Interviewer: The starting design is a 71-residue minibinder: GKEEIKELERILRKLYFGRGEKYEEEGREKLKEFFPDPERVDRIVKVFQKAQNFNIFDVLFDRVVEEYEEQ

Its target is an Alba-like domain-containing DNA/RNA-binding protein from Clavispora lusitaniae: MLSEKDKLLEVISEELDAFTSDSRNDYLEAAKKLGVTAKVDEAVVIIGNEPAPKYVASCTELLQKYKVVLLAASGRNLQKLVGVAEQIKHASNSQISQFNKVSTQPSLINPAYRAEQSMKNVQVFFGDDTASQSDTPSQSDSASAALREIRGHKVYDVPCLRIILAQNTDIPANGLSGWSLQKS

The predicted pose of the binder on its target:
């Protein structure tokens, strides 16, 4: 027998699978338009818990191999993704085009989880008797502001960033629909 | 207790940050000491390894601790 709390890990697992699958679908559509073929499970990289230099090194190799790669992140890893993409471009002797796709998605993962815990700890130390509960919202990022529930769990609107790096100057005249070409 | 939660954290960090089959097998064996249900162990191992591509250890760890303390 599983309680609703026992099912949270399964729902998170499904969310992670969906993020990966959506990223792979985005890659396949872009790769078709850019005229490349790749093993999608290698050419799509989710930026996660590895150190940034490791992603830079491995993604530089993948870019040389496949000419087009997709890097993806959600929530807490957006800033790291941006840094990794910049370092790949700076390390390359080749001209690299960058396409960006920004979205939001429903998530069971609070992107401000640690920040909200820190705020609770501060309030405990300073006591509630001196704080009229401040009108400062417990909101952090926009994702934590919209409280909805799925399967009895809070749902957050989480920002997502996908970046396509293309080592090729033959970009279609109409670009990549749904993507923004980044200058320089 | 507190000692057991610290050991659980060590196991789960190794599972979360370690790559490859040996870390999965070690984590699975050690988690059996905390969770008698082998299906629960299997779900924990799978989600922690899948989540290696995300930065959510603290969310997952808190949930696992909650499950341990409830049994």
């Amino acid at each position: 027998m599983l309680s609703e709390k026992d099912k949270l890990l399964e729902v998170i697992s499904e969310e992670l699978d969906a993020f990966t699958s959506d990223s792979r679908n985005d890659y396949l559509e872009a790769a078709k338009k850019l005229g490349v073929t790749a093993k999608v499970d290698e050419a799509v990289v989710i930026i996660g818990n590895e150190p940034a230099p490791k992603y830079v090194a491995s993604c530089t190799e993948l870019l040389q191999k496949y000419k087009v790669v997709l890097l993806a992140a959600s929530g807490r890893n957006l800033q790291k993704l941006v840094g990794v993409a910049e370092q790949i471009k700076h390390a390359s002797n080749s001209q690299i085009s960058q396409f960006n796709k920004v979205s939001t998605q429903p998530s069971l993962i609070n992107p401000a989880y640690r920040a909200e815990q820190s705020m609770k700890n501060v309030q405990v130390f300073f006591g509630d008797d001196t704080a009229s509960q401040s009108d400062t919202p417990s909101q952090s990022d926009s994702a934590s502001a919209a409280l909805r529930e799925i399967r009895g769990h809070k749902v957050y609107d989480v920002p997502c960033l996908r970046i396509i790096l293309a080592q090729n100057t033959d970009i279609p005249a109409n670009g990549l629909s749904g993507w923004s070409l980044q200058k320089s | 207790g507190k000692e057991e939660i610290k050991e659980l954290e060590r196991i789960l960090r190794k599972l979360y940050f370690g790559r490859g089959e040996k870390y999965e097998e070690e984590g699975r064996e050690k988690l059996k000491e905390f969770f008698p249900d082998p299906e629960r162990v299997d779900r924990i191992v799978k989600v922690f390894q899948k989540a290696q591509n995300f930065n959510i250890f603290d969310v997952l760890f808190d949930r696992v601790v909650e499950e341990y303390e409830e049994q």

How does the binder sit?

Designer: Its third and fourth helices lie against the target helix spanning Lys5 to Asp17. The fourth also reaches target Tyr113, while binder loops meet target Ile46, Asn49 and Glu50. All structures and effects of changes here are computed predictions, not measurements.

Interviewer: How does Arg40→Gln/Phe54→Leu/Glu66→Arg/Glu67→Lys look for binding?

Designer: Very poor; predicted binding deteriorates sharply, so the starting design stays. Binder Arg40 originally pairs with target Asp6, and Phe54 rests against target Leu16, Phe19 and Ile46. Disturbing these could matter, but the variant cannot be placed reliably.

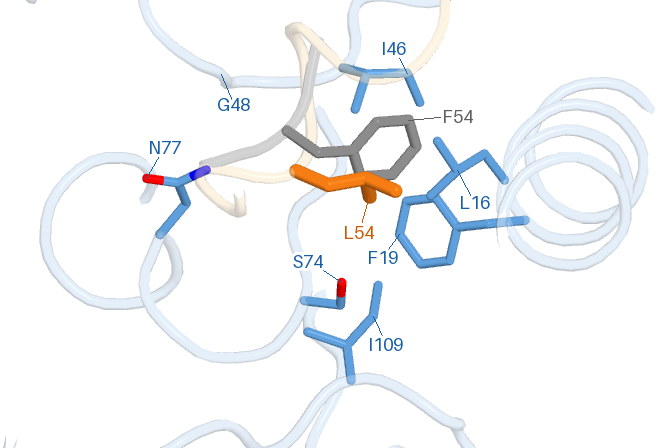
Phe54→Leu overlaid on the earlier pose, with the old side chain gray, the new one orange, and target residues including Leu16, Phe19 and Ile46 blue. Each close-up shows one of several predicted models, with close polar atoms joined by dashes; the discussion ignores those that don't recur across predictions.

Interviewer: How would you describe the impact of Arg19→Lys/Gln52→Lys/Glu67→Leu?

Designer: Strongly positive, the prediction says, making this the best design so far. Binder Glu67 sits near the similarly negative target Asp6, whereas leucine lies against target Lys5. Relieving that repulsion plausibly helps, though no change is isolated. The new lysines preserve bonds to target Glu50 and Asn49.

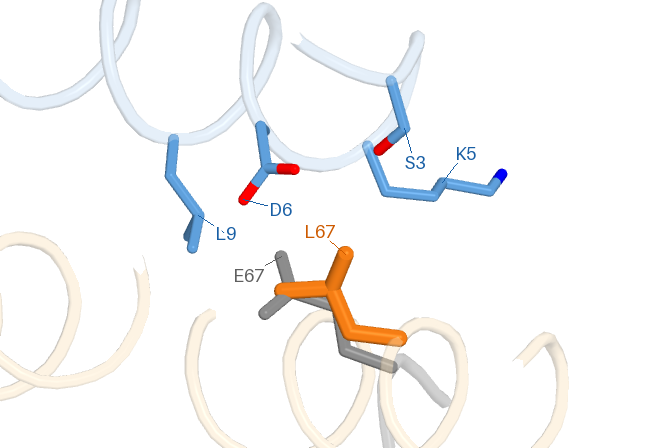
Glu67→Leu beside target Lys5, Asp6 and Leu9.

Interviewer: What happens to affinity when Glu9→Arg/Arg13→Glu/Asp58→Glu/Arg63→Ile is added?

Designer: Predicted affinity rises, and these changes carry forward too. Where binder Arg63 only grazes the surface, isoleucine nestles against target Lys5, Leu8, Leu9 and Leu147. That largely hydrophobic fit may outweigh position 58 losing its salt bridge to target Arg76.

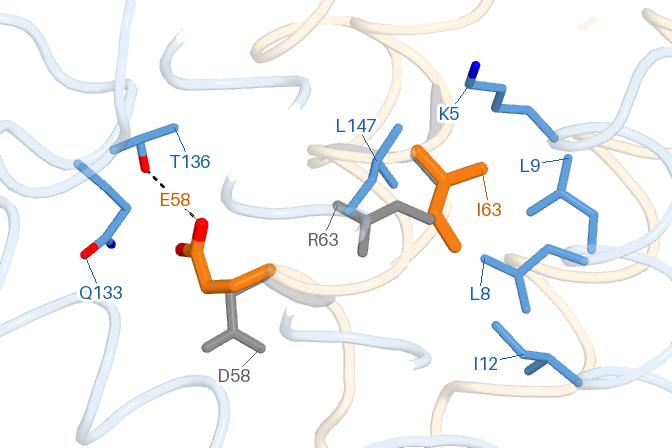
Asp58→Glu/Arg63→Ile with target Leu8, Leu9 and Thr136, the old binder overlaid on the new pose.

Interviewer: Is binding better or worse after Arg9→Glu/Arg40→Leu/Glu69→Leu?

Designer: It is predicted to be far worse, so the variant is dropped. Binder Leu40 cannot keep arginine's salt bridge to target Asp6, and the new contact between binder Leu69 and target Phe125 apparently fails to compensate.

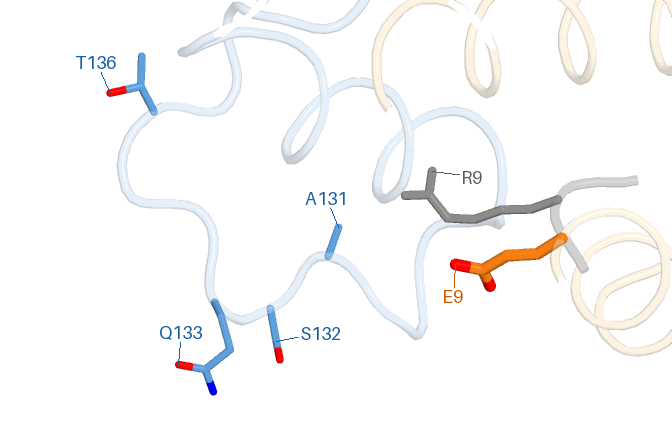
Arg9→Glu near target Gln133 and Thr136.

Interviewer: Briefly: Phe17→Glu and binding?

Designer: It improves predicted binding, giving a new best design so far. Both side chains merely brush target Asn49, so the benefit may be indirect. The binder shifts, and its Lys52 settles against target Ile46 and Gly48 and makes a backbone hydrogen bond to Asn77 instead of Asn49. Binder Lys19 loses its salt bridge.

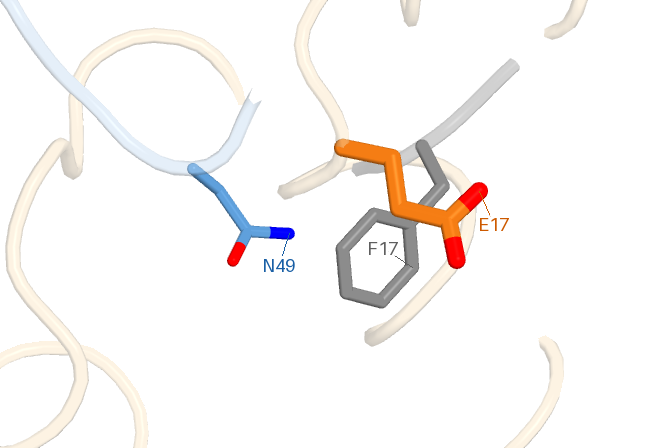
Phe17→Glu beside target Asn49.

Interviewer: How does Glu17→Asp/Asp62→Asn/Glu66→Asp look?

Designer: Poor; modelled binding deteriorates, and nothing is kept. Binder position 62 loses its hydrogen bond to target Tyr113. The shorter Asp66 still pairs with target Lys5 but misses the backbone of target Ser144, suggesting that reach matters alongside charge.

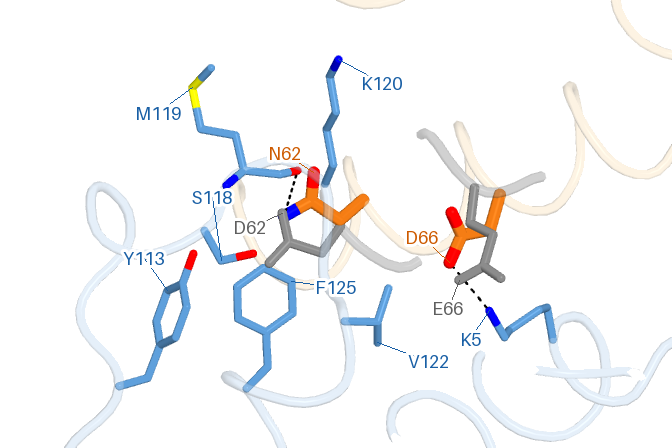
Asp62→Asn/Glu66→Asp with target Lys5, Tyr113 and Ser118.

Interviewer: What is the impact of Glu17→Gln/Lys19→Arg/Asn53→Ala/Glu69→Gln?

Designer: Strongly negative in the prediction, so it is set aside. Binder Ala53 touches target Ile46 but lacks the amide with which asparagine bonds to the backbone of target Ser74. The other changed positions make little contact.

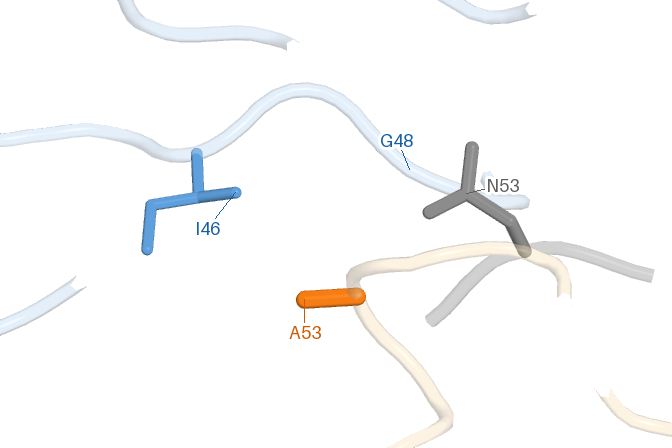
Asn53→Ala near target Ile46 and Gly48, the old binder overlaid on the new pose.

Interviewer: What happens to affinity with Lys6→Tyr/Lys52→Met/Glu58→Asp/Glu66→Met?

Designer: Computed affinity falls, and the best design so far stands. Binder Met66 gains hydrophobic partners in target Phe125, Ala146 and Leu147 but forfeits the salt bridge to Lys5. Binder Met52 leaves target Ile46 and Gly48 for Asn49 and Glu50. Either trade could be costly.

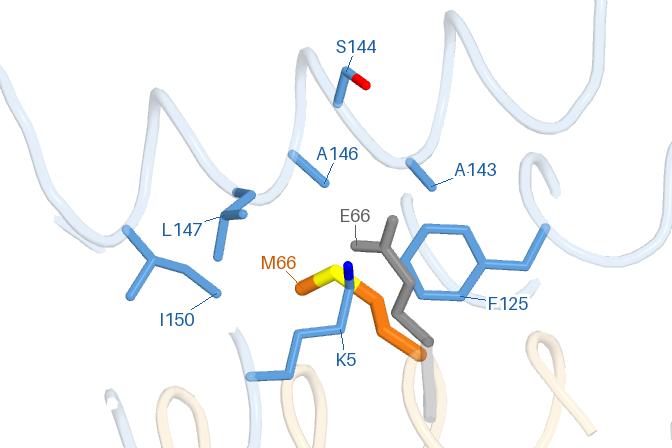
Glu66→Met among target Lys5, Phe125, Ala146 and Leu147.

Interviewer: Does Lys2→Arg/Ala51→Leu/Ile56→Val bind better or worse than the best design so far?

Designer: Far worse, by prediction, so it is discarded. Binder Ile56 spans target Leu16 and Ile109, while valine, one carbon smaller, reaches only Ile109. The bulkier binder Leu51 still just skims target Leu16.

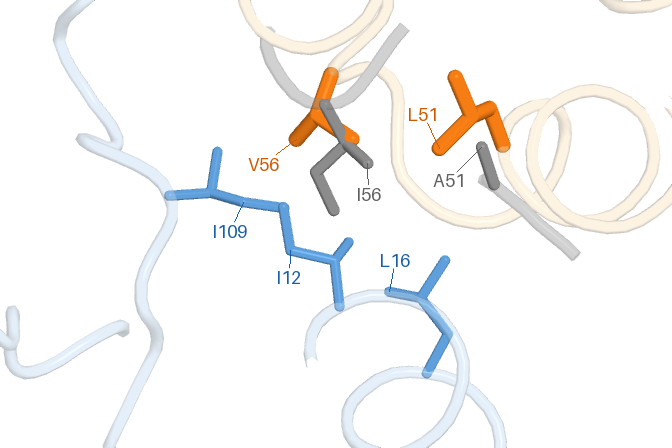
Ile56→Val/Ala51→Leu with target Ile12, Leu16 and Ile109.

Interviewer: Briefly: Arg9→Ala/Val47→Thr/Ile56→Met?

Designer: It greatly impairs predicted binding and is dropped. Threonine brings a hydroxyl where binder Val47 meets target Ile12 and Ser13, and methionine replaces a branched side chain with a flexible one. Without a dependable pose, these remain possible causes only.

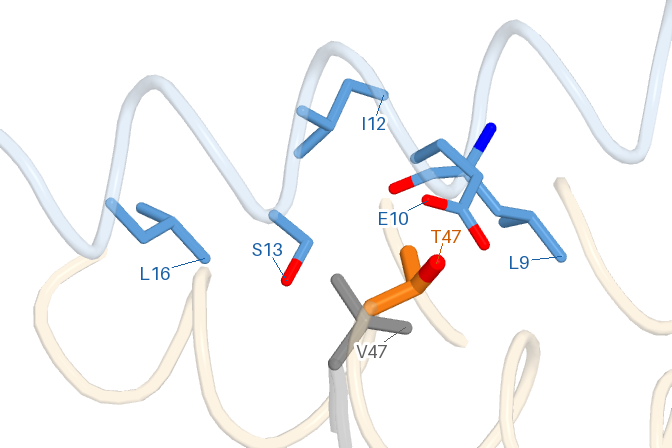
Val47→Thr overlaid on the earlier pose, near target Ile12 and Ser13.

Interviewer: How does Lys6→Tyr/Glu17→Ser/Asn53→His look?

Designer: Unfavorable; expected binding weakens, so it is not kept. Binder His53 trades the hydrogen bond with target Ser74 for contact with Ile46. Losing binder Glu17 may also contribute.

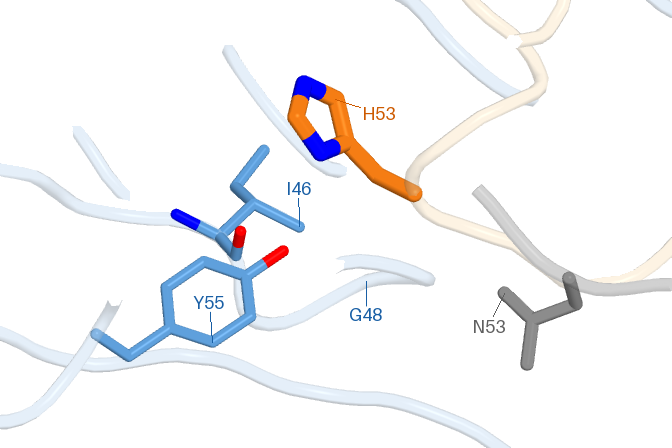
Asn53→His near target Ile46, Gly48 and Tyr55, the old binder overlaid on the new pose.

Interviewer: How would you describe the impact of Ala51→Met/Asn55→Leu/Leu67→Gln?

Designer: Very negative, as modelled, and none of it carries forward. Binder Asn55 bonds to the backbone of target Asn110 and rests on Pro111; leucine instead meets target Asn49 and Asn77. Binder Gln67 gains a hydrogen bond to target Asp6, seemingly not enough.

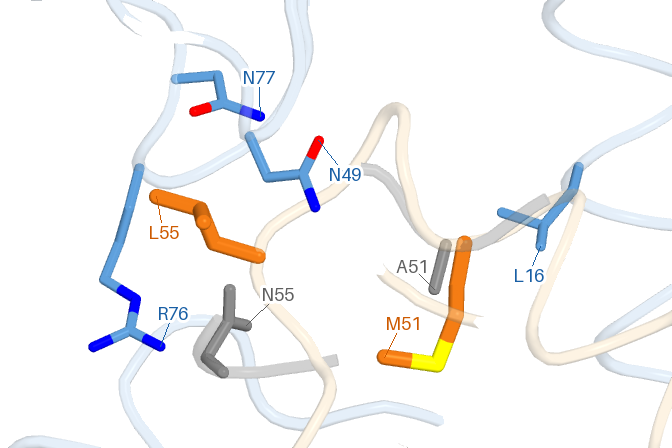
Asn55→Leu/Ala51→Met with target Leu16, Asn49 and Asn77, the old binder overlaid on the new pose.

Interviewer: What does Lys2→Glu/Lys50→Gln/Glu58→His/Glu70→Gln do to affinity?

Designer: Predicted affinity falls, leaving the best design so far in place. Binder Lys50 and Glu70 form salt bridges with target Asp17 and Lys5, respectively. Neutral glutamines cannot, which may explain the decline, although binder Gln50 still makes hydrogen bonds.

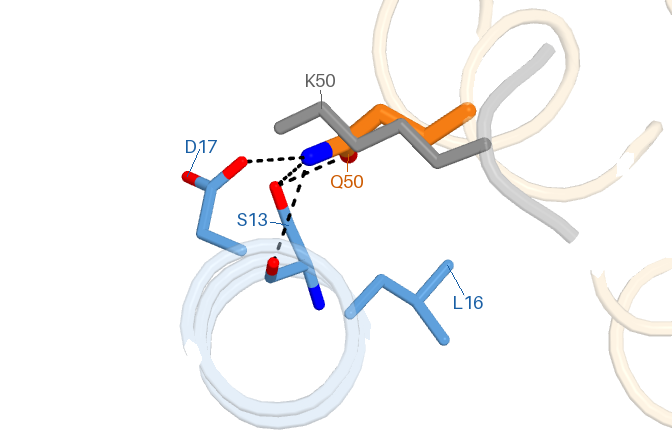
Lys50→Gln beside target Ser13, Leu16 and Asp17.

Interviewer: Is binding better or worse after Tyr16→Leu/Ile56→Val/Ile63→Gln?

Designer: Much worse in the prediction, so it is set aside. Each position loses a target partner: 16 loses Asn49, 56 loses Leu16, and 63 loses Leu9. Thinner hydrophobic packing is a plausible cause.

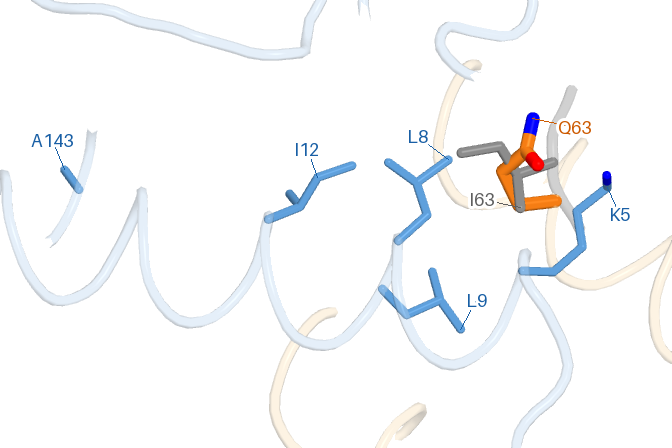
Ile63→Gln near target Lys5, Leu8 and Leu9.

Interviewer: Briefly: Lys19→Arg/Asn53→Asp/Ile63→Arg/Val65→Ile?

Designer: It severely impairs computed binding and is dropped. Binder Arg63 keeps only target Leu8, and its charge probably suits that greasy patch poorly. Binder Asp53 also loses the bond to target Ser74.

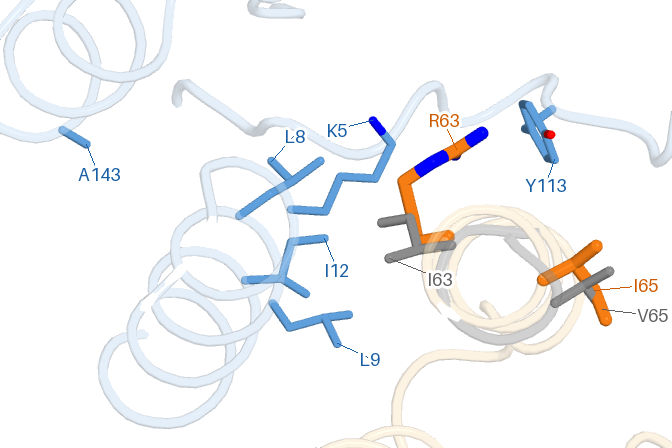
Ile63→Arg/Val65→Ile with target Lys5, Leu8, Leu9 and Tyr113.

Interviewer: Which design comes out best overall?

Designer: The one carrying Glu9→Arg/Arg13→Glu/Phe17→Glu/Arg19→Lys/Gln52→Lys/Asp58→Glu/Arg63→Ile/Glu67→Leu. It has a confidently modelled interface and is predicted to bind far better than the start: GKEEIKELRRILEKLYEGKGEKYEEEGREKLKEFFPDPERVDRIVKVFQKAKNFNIFEVLFDIVVELYEEQ

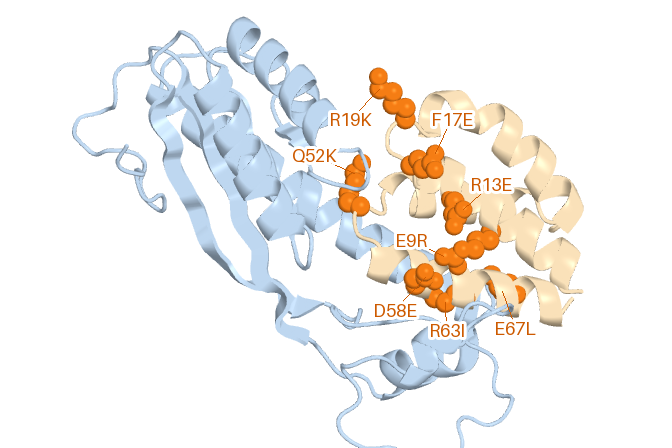
The final complex, with the target pale blue, the binder pale orange and side chains that differ from the start as orange spheres.

Interviewer: So what does this target want from a binder?

Designer: The predictions favor nonpolar side chains along the target helix: binder Val47 and Leu60 on target Ile12, Ile56 between target Leu16 and Ile109, Ile63 on target Leu8 and Leu9, and Leu67 against target Lys5. Complementary charges surround them: binder Arg40 and Arg43 for target Asp6 and Glu10, Lys50 for target Asp17, and Glu66 and Glu70 for target Lys5.

Beyond that helix, they favor hydrogen bonds from binder Asn53, Asn55 and Asp62 to target Ser74, Asn110 and Tyr113, respectively, with binder Lys52 lying on target Ile46. Glutamate over phenylalanine at binder position 17 is the only preference shown in isolation; the rest is inferred from contacts and grouped changes. On that evidence, avoid shrinking the nonpolar side chains or making them polar, neutralizing the salt bridges to the helix, or trading hydrogen bonds for extra hydrophobic contact.